Changes to a minibinder against a DUF3421 domain-containing protein

The target, a DUF3421 domain-containing protein from Tenebrionidae, or possibly one domain of it: MRQAVLYFWMISACFGAGSDYYYWREFTGVVPPDALPGGKDADGRRTYIGEAYVHNHGIYVVQIYPGVKEVEVPAYGPKSASFNIKILCTEDPESFFWIKTSAKTYEKDIEGLEPVTAGYDGVGNSGVVNVGRIFYQGEVLVGDVTPYASRKGNVQLWFPFRKMERAVNFYELLVVYVPNGIEPRMGII

The starting design, a helical minibinder of 65 residues: DDEEKDSWYELGMAIYAPELLDDPKIFEKLKKFVKEHPASAERIKEYINDPEELKKFEKILKLLA

Backbone model:
Amino acid sequence: MRQAVLYFWMISACFGAGSDYYYWREFTGVVPPDALPGGKDADGRRTYIGEAYVHNHGIYVVQIYPGVKEVEVPAYGPKSASFNIKILCTEDPESFFWIKTSAKTYEKDIEGLEPVTAGYDGVGNSGVVNVGRIFYQGEVLVGDVTPYASRKGNVQLWFPFRKMERAVNFYELLVVYVPNGIEPRMGII
Amino acid sequence: DDEEKDSWYELGMAIYAPELLDDPKIFEKLKKFVKEHPASAERIKEYINDPEELKKFEKILKLLA
Repeated sequence: MRQAVLYFWMISACFGAGSDYYYWREFTGVVPPDALPGGKDADGRRTYIGEAYVHNHGIYVVQIYPGVKEVEVPAYGPKSASFNIKILCTEDPESFFWIKTSAKTYEKDIEGLEPVTAGYDGVGNSGVVNVGRIFYQGEVLVGDVTPYASRKGNVQLWFPFRKMERAVNFYELLVVYVPNGIEPRMGII
Repeated sequence: DDEEKDSWYELGMAIYAPELLDDPKIFEKLKKFVKEHPASAERIKEYINDPEELKKFEKILKLLA
């Protein structure tokens, strides 16, 4: 666990200028005031963006429900975690954007943009995961976007829903620090 | 063009988020797209492997016709 946290910091240090705009805080059940909103539950209540460690797998994107410590984790089938959970925070929420993308067009759609780096899929040393969201059956759900070299042209969003793991091919991607003059296809959720 | 690409992504997202079609601006935009670019709209099927998602997409195309 501490080794994975150190590894994550070292990876983040190699990423673009946008990595200075966000940080991951320990989540103990209380959503801090600097948490970046991610989605919505079935009643329209705001949810947040987390990441959770799964032993022998990696660190994956999770939906954070305020006051709920246990999370579902999309990690090669649905998993759960109740500790070692972090929540995505920023002091500059206006620097974050959701953009339209698809599994086939991901690489082209992110040209000149900086996807938020969330975790790392350690299975087969697959790579860094990004953050995506989708409106699905009355909720806005966040999950793993998997831009691995082995998945070029097929970068899907993976998320847990009712104890099943789902993948979708059209979704919104979280990006940070969009330079002036770039006109990304902004999300509509 | 940029509007065509934008509409293509929104039409694909409507498979999972049919509530998008409740917005009259989005509905008219996608109706125009399907009418003007039917081949591009049809190509979304290349991204659909789930038979239930294909049924939803066919229903959406009918609604936009």

The site combined the target's strand residues Lys100 to Ser102, Ile134 to Tyr136, Val168 and Phe170 to Glu172 with loop residues including Lys104, Thr105 and Asn169. The binder's first helix ran across it, with Asp6 and Glu10 near the target's Lys100, and Trp8, Met13 and Tyr16 against the target's Phe170. Ile44 and Tyr47 reached Phe170 from the fourth helix. Throughout, residues numbered 100 or higher belong to the target, and all others to the binder.

All structures and binding outcomes here were computed predictions, not measurements. Each mutant was built from and compared with the reference, meaning the best design up to that point.

Mutant 1. I44V shortened a side chain in the fourth helix that rested against the target's Phe170. The mutant was expected to bind about as well as the reference, and the change was not kept. Valine still reached the ring, so the extra carbon of isoleucine seemed dispensable.

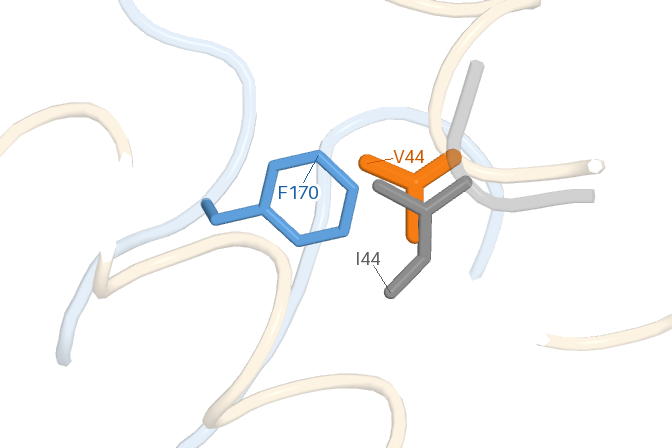
I44V beside the target's Phe170, with the old side chain gray, the new one orange and target residues blue, as in all the close-ups. The close-ups each come from a single predicted structure, whose polar contacts are dashed; only those that persist from model to model count as bonds in the text.

Mutant 2. Y16V replaced a first-helix tyrosine that lay against Ile134, Val168 and Phe170 and formed a hydrogen bond with the backbone of Asn169. This was expected to be a weaker binder and was set aside. No reliable bound arrangement emerged, so the new contacts could not be read. Valine is too short to cover the same hydrophobic patch and has no hydroxyl, and either loss could have mattered.

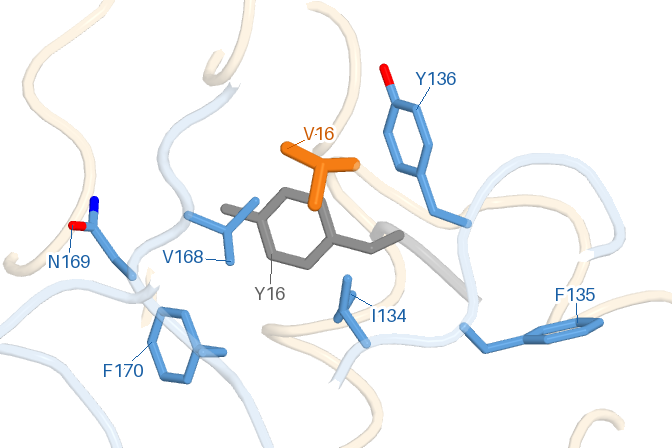
Y16V with the target's Ile134 to Tyr136 and Val168 to Phe170.

Mutant 3. D6E lengthened a first-helix acid that formed a salt bridge with Lys100, while A17S added a hydroxyl to a loop residue touching Phe135. Predicted binding was essentially unchanged, and the reference stayed. Glu6 kept the salt bridge and lay along the lysine, and Ser17 gained a hydrogen bond to the Phe135 backbone. Elsewhere, Tyr9 lost contact with Ser102, Glu10 with Ile188, and Met13 with Tyr171. The two changes could have been individually neutral or could have cancelled.

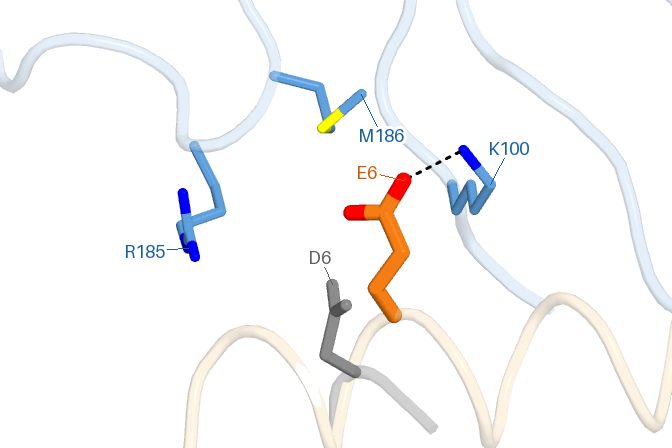
D6E with the target's Lys100, Arg185 and Met186.

Mutant 4. I44F put an aromatic ring in place of the isoleucine that met Phe170. A much weaker binder was expected, and the change was dropped. The complex could not be modelled with confidence. Since valine had been tolerated, the likeliest explanation was crowding, with too little room for a rigid ring among the side chains gathered around Phe170.

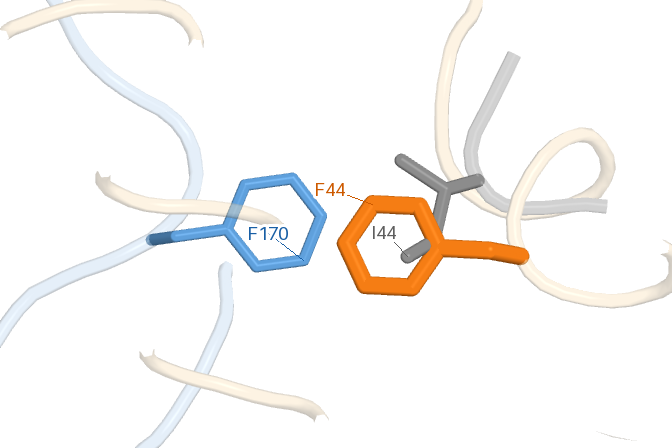
I44F next to the target's Phe170.

Mutant 5. A17S was made alone, at the loop alanine that touched Phe135. The mutant was expected to be a stronger binder and became the reference. Serine preserved that contact and again formed a hydrogen bond with the Phe135 backbone. A small hydroxyl can satisfy an exposed backbone group on a strand while adding little bulk, which probably explained the gain. It came even though Glu10 lost its salt bridge to Lys100 and both Glu10 and Met13 lost contact with Ile188. In hindsight, D6E had probably offset this benefit in mutant 3.

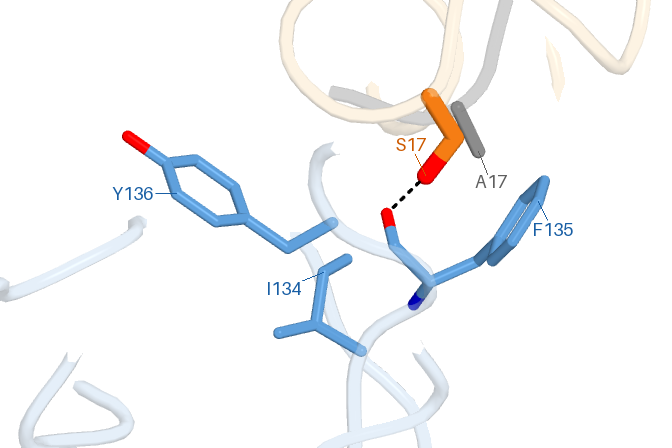
A17S alongside the target's Ile134, Phe135 and Tyr136.

Mutant 6. D6Y and E10K replaced two first-helix acids that both touched Lys100, Asp6 through a salt bridge. Together they were expected to make a far weaker binder, and neither was retained. The prediction gave no dependable placement on the target. Removing both negative charges and adding a positive one beside a lysine plausibly turned attraction into repulsion, although the blame could not be divided between the changes.

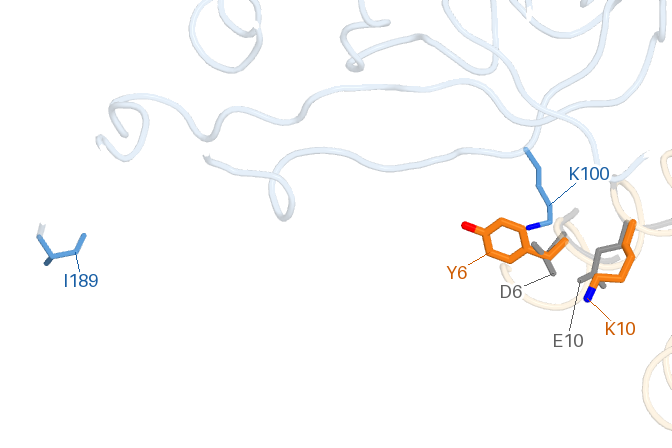
D6Y and E10K with the target's Lys100 and Ile189.

Mutant 7. E46D shortened a fourth-helix acid that only grazed Lys104. Expected binding stayed about level, so Glu46 remained. Aspartate made no lasting contact with the target, suggesting that the original brush with the lysine had contributed little.

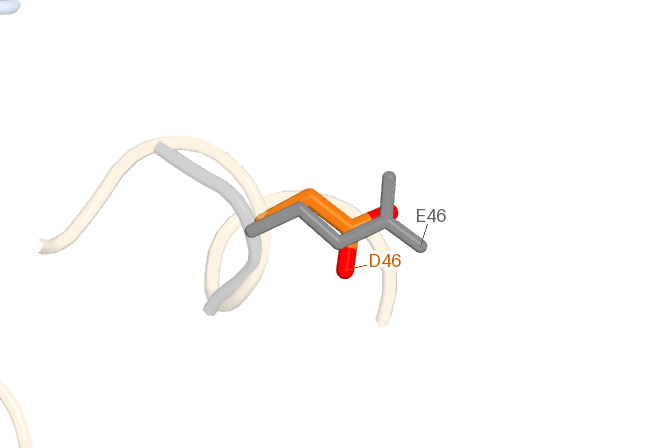
E46D, with no target residue near enough to be drawn.

Mutant 8. Y9W enlarged a first-helix aromatic that contacted Lys100, Thr101, Ser102 and Phe170 and formed hydrogen bonds with Thr105 and Asp109. It came with N49D, in a loop that had no consistent contact with the target. The pair was expected to give a stronger binder, and both changes entered the reference. Trp9 lay against Lys100, Thr101, Tyr171, Glu172 and Ile188, and made hydrogen bonds to the backbone of Thr101 and Tyr171. Asp49 stayed clear of the target. Lys5 and Asp6 picked up interactions with Arg185, while Lys5 lost a salt bridge to Asp109 and Met13 drew away from Lys100 and Tyr171. A broad ring spanning neighbouring strands was a plausible source of the gain, but Y9W was never tested alone.

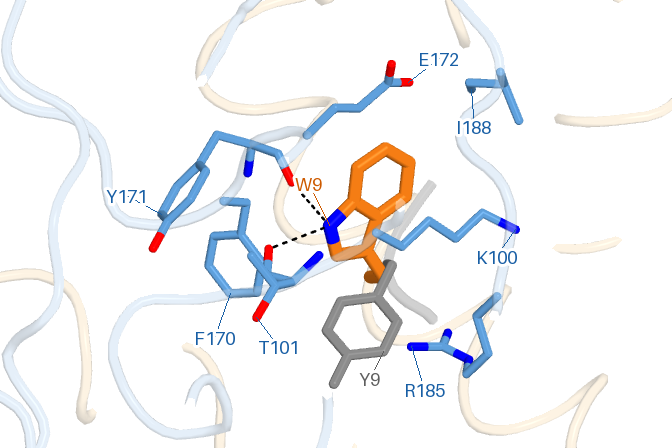
Y9W among the target's Lys100, Thr101, Phe170 to Glu172, Arg185 and Ile188.

Mutant 9. K45L swapped a charged side chain for a hydrophobic one at a fourth-helix position that did not regularly touch the target. The result was expected to be a much weaker binder and was discarded. Leucine made no stable contact either. Elsewhere, Lys5 and Asp6 lost their links to Arg185 and Glu19 left Phe135, while Lys5 met Asp109, Trp8 met Ser102 and Tyr47 met Asn169. These shifts did not clearly explain so large a drop.

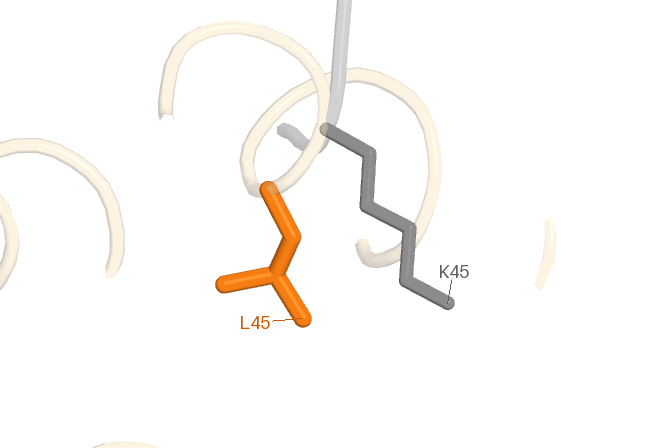
K45L, with the old binder laid onto the new pose and no target residue close enough to be drawn.

Mutant 10. E10D shortened an acid that now only skimmed Lys100 and Ile188, and E19K reversed the charge of a second-helix residue resting against Phe135. This mutant was expected to be a far weaker binder, so the reference stood. Asp10 formed a salt bridge with Lys100, but Lys19 no longer engaged the target. The links to Arg185 disappeared, and Trp9 traded Ile188 for Phe170. Either change could have been responsible, and a new salt bridge was evidently no guarantee of a better prediction.

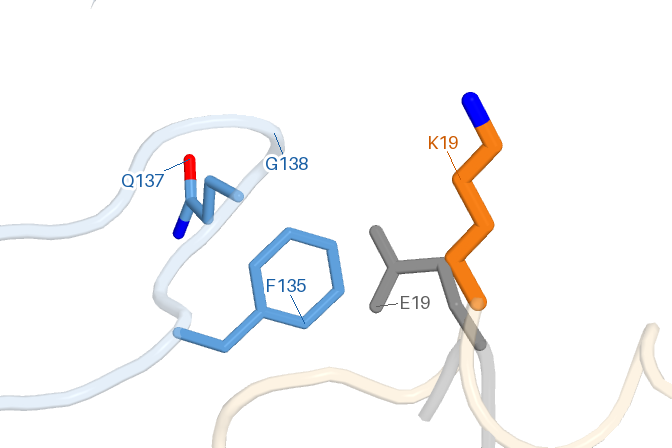
E19K near the target's Phe135, Gln137 and Gly138.

Mutant 11. D6E was made on its own, at an aspartate that now formed salt bridges with Lys100 and Arg185. A weaker binder was expected, and Asp6 was retained. Glutamate touched Lys100 but formed neither bridge, while Lys5 lost its backbone hydrogen bond to Arg185 and Trp9 lost Ile188. Glu6 had managed to pair with Lys100 in mutant 3, but both results suggested that the shorter acid fitted this spot better.

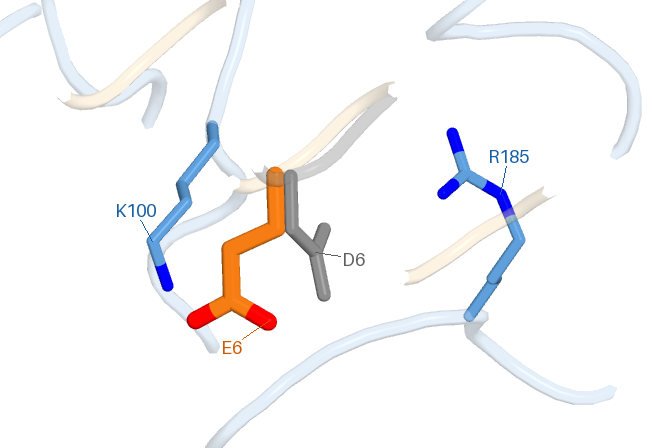
D6E with the target's Lys100 and Arg185.

Mutant 12. E10W placed a large aromatic where glutamate had lightly touched Lys100 and Ile188. It was expected to be a weaker binder than the reference and was not carried forward. Trp10 did lie against Lys100, but the Arg185 links and the contact between Trp9 and Ile188 were lost. The added surface may not have made up for removing a negative charge near the lysine.

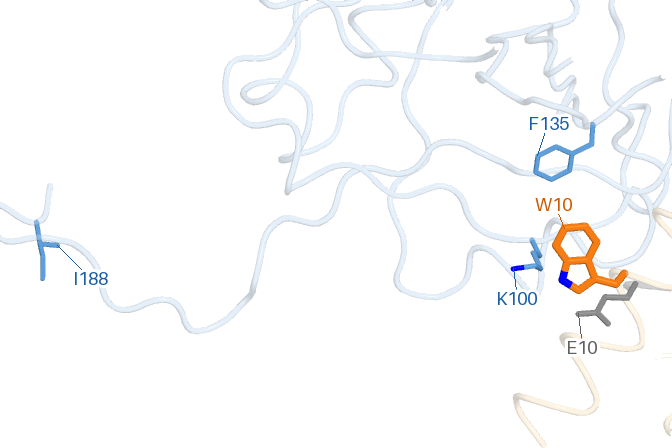
E10W with the target's Lys100, Phe135 and Ile188.

Mutant 13. E19D shortened the acid beside Phe135, and Y47F removed the hydroxyl from a fourth-helix tyrosine that leaned on Lys104. The mutant was expected to be neither stronger nor weaker to any clear degree, and neither change was adopted. Asp19 still touched Phe135. Phe47 contacted Lys104 and Phe170 and formed a backbone hydrogen bond with Asn169. Barring effects that cancelled, the acid's length and the tyrosine's hydroxyl both seemed unimportant.

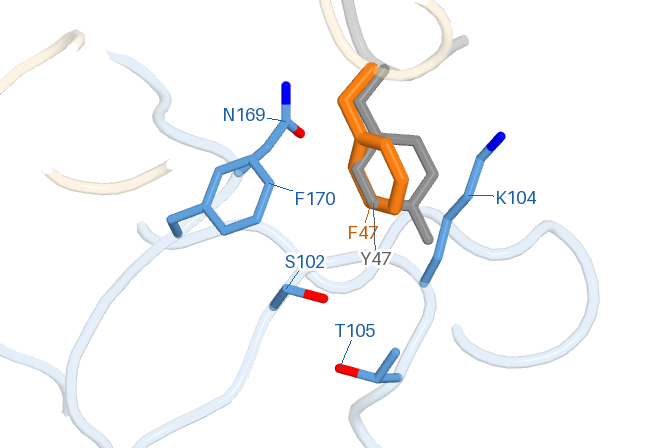
Y47F with the target's Ser102, Lys104, Thr105, Asn169 and Phe170.

Mutant 14. E10L put a hydrophobic side chain in place of the glutamate at the fringe of Lys100 and Ile188. The expectation was a much weaker binder, and the change was rejected. Leucine found no lasting partner on the target. Lys5 lost its hydrogen bond to Arg185 and Trp9 lost Ile188, although Glu19 gained a hydrogen bond to the Gln137 backbone and Leu20 reached Phe135. As with tryptophan, the lost charge may have mattered, since electrostatic attraction needs no close contact. Charge alone was not shown to suffice, because aspartate had appeared here only in the unfavourable pair of mutant 10.

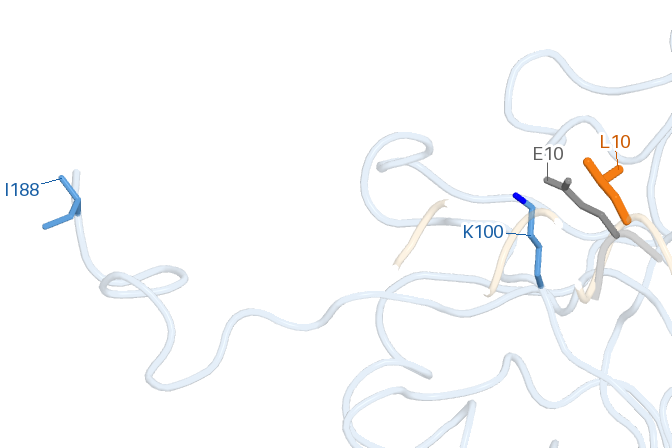
E10L near the target's Lys100 and Ile188.

Mutant 15. K5T and D6N neutralised adjacent first-helix residues. Lys5 had touched Arg185 and shared a backbone hydrogen bond with it, while Asp6 had bridged to Lys100 and Arg185. The mutant was expected to be a far weaker binder and was left behind. Thr5 fell out of contact, and Asn6 made only a hydrogen bond to Lys100. Asparagine is nearly the shape of aspartate, so the missing charge was a reasonable suspect, though K5T may also have contributed.

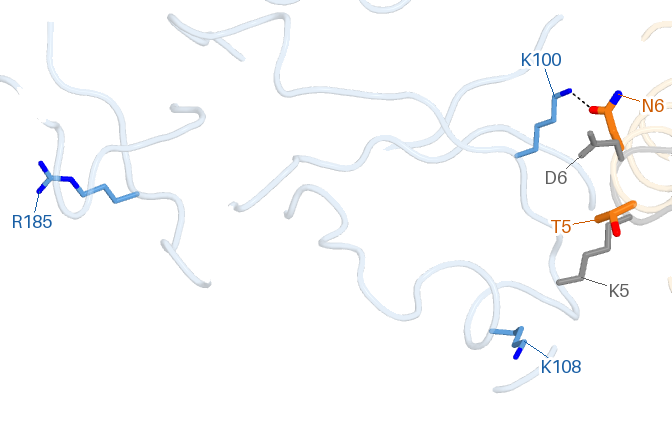
K5T and D6N with the target's Lys100, Lys108 and Arg185.

Mutant 16. D2E lengthened an acid near the start of the first helix that made no regular target contact, and W8F shrank an aromatic resting on Phe170. This combination was expected to be a stronger binder, and it became the reference. Glu2 remained away from the target, Phe8 kept the contact with Phe170, and Tyr47 gained one with Ser102. The smaller ring may have let the helices settle more closely, but the changes were not separated. The Arg185 links and the contact between Trp9 and Ile188 vanished here too, so their loss alone was an unlikely explanation for the earlier setbacks.

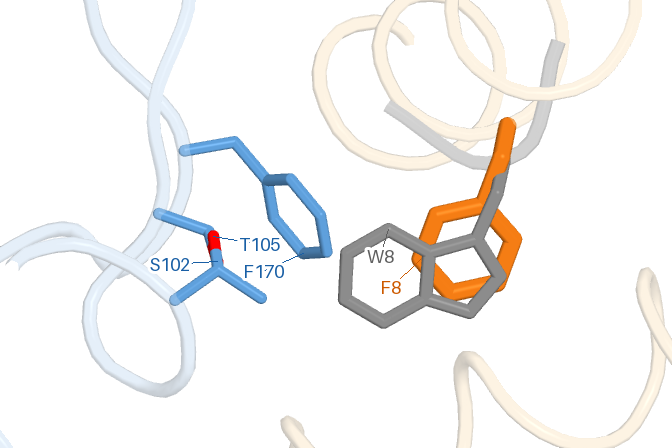
W8F beside the target's Ser102, Thr105 and Phe170.

The best design overall was mutant 16, which carried D2E, W8F, Y9W, A17S and N49D. It was expected to be a far stronger binder than the starting design, and its interface was predicted with confidence.

Its sequence: DEEEKDSFWELGMAIYSPELLDDPKIFEKLKKFVKEHPASAERIKEYIDDPEELKKFEKILKLLA

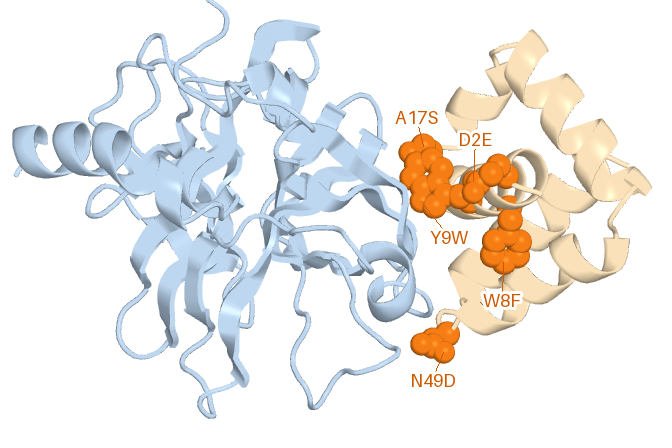
The whole final complex, with the target pale blue, the binder pale orange and the side chains that differ from the start as orange spheres.

The predictions favoured a binder that surrounded the target's Phe170 with well-fitting hydrophobic side chains: Phe8, Met13, Tyr16, isoleucine or valine at position 44, and an aromatic at position 47. Tyr16 also covered Ile134, Tyr136 and Val168. Hydrogen bonds to the target's backbone recurred, with Trp9 reaching Thr101 and Tyr171, Tyr16 reaching Asn169, and the small Ser17 reaching Phe135. Of the retained changes, only A17S showed its predicted benefit in isolation. Near Lys100, the predictions favoured aspartate at position 6 and glutamate at position 10, while an acid at position 19 sat well beside Phe135.

They disfavoured valine in place of Tyr16, a ring at position 44, a longer acid at position 6, and mutants that removed negative charge near Lys100 or put lysine at position 19, though several of these changes came in pairs. They also disfavoured leucine in place of Lys45, a reminder that a residue with no contact to the target was not necessarily free to change.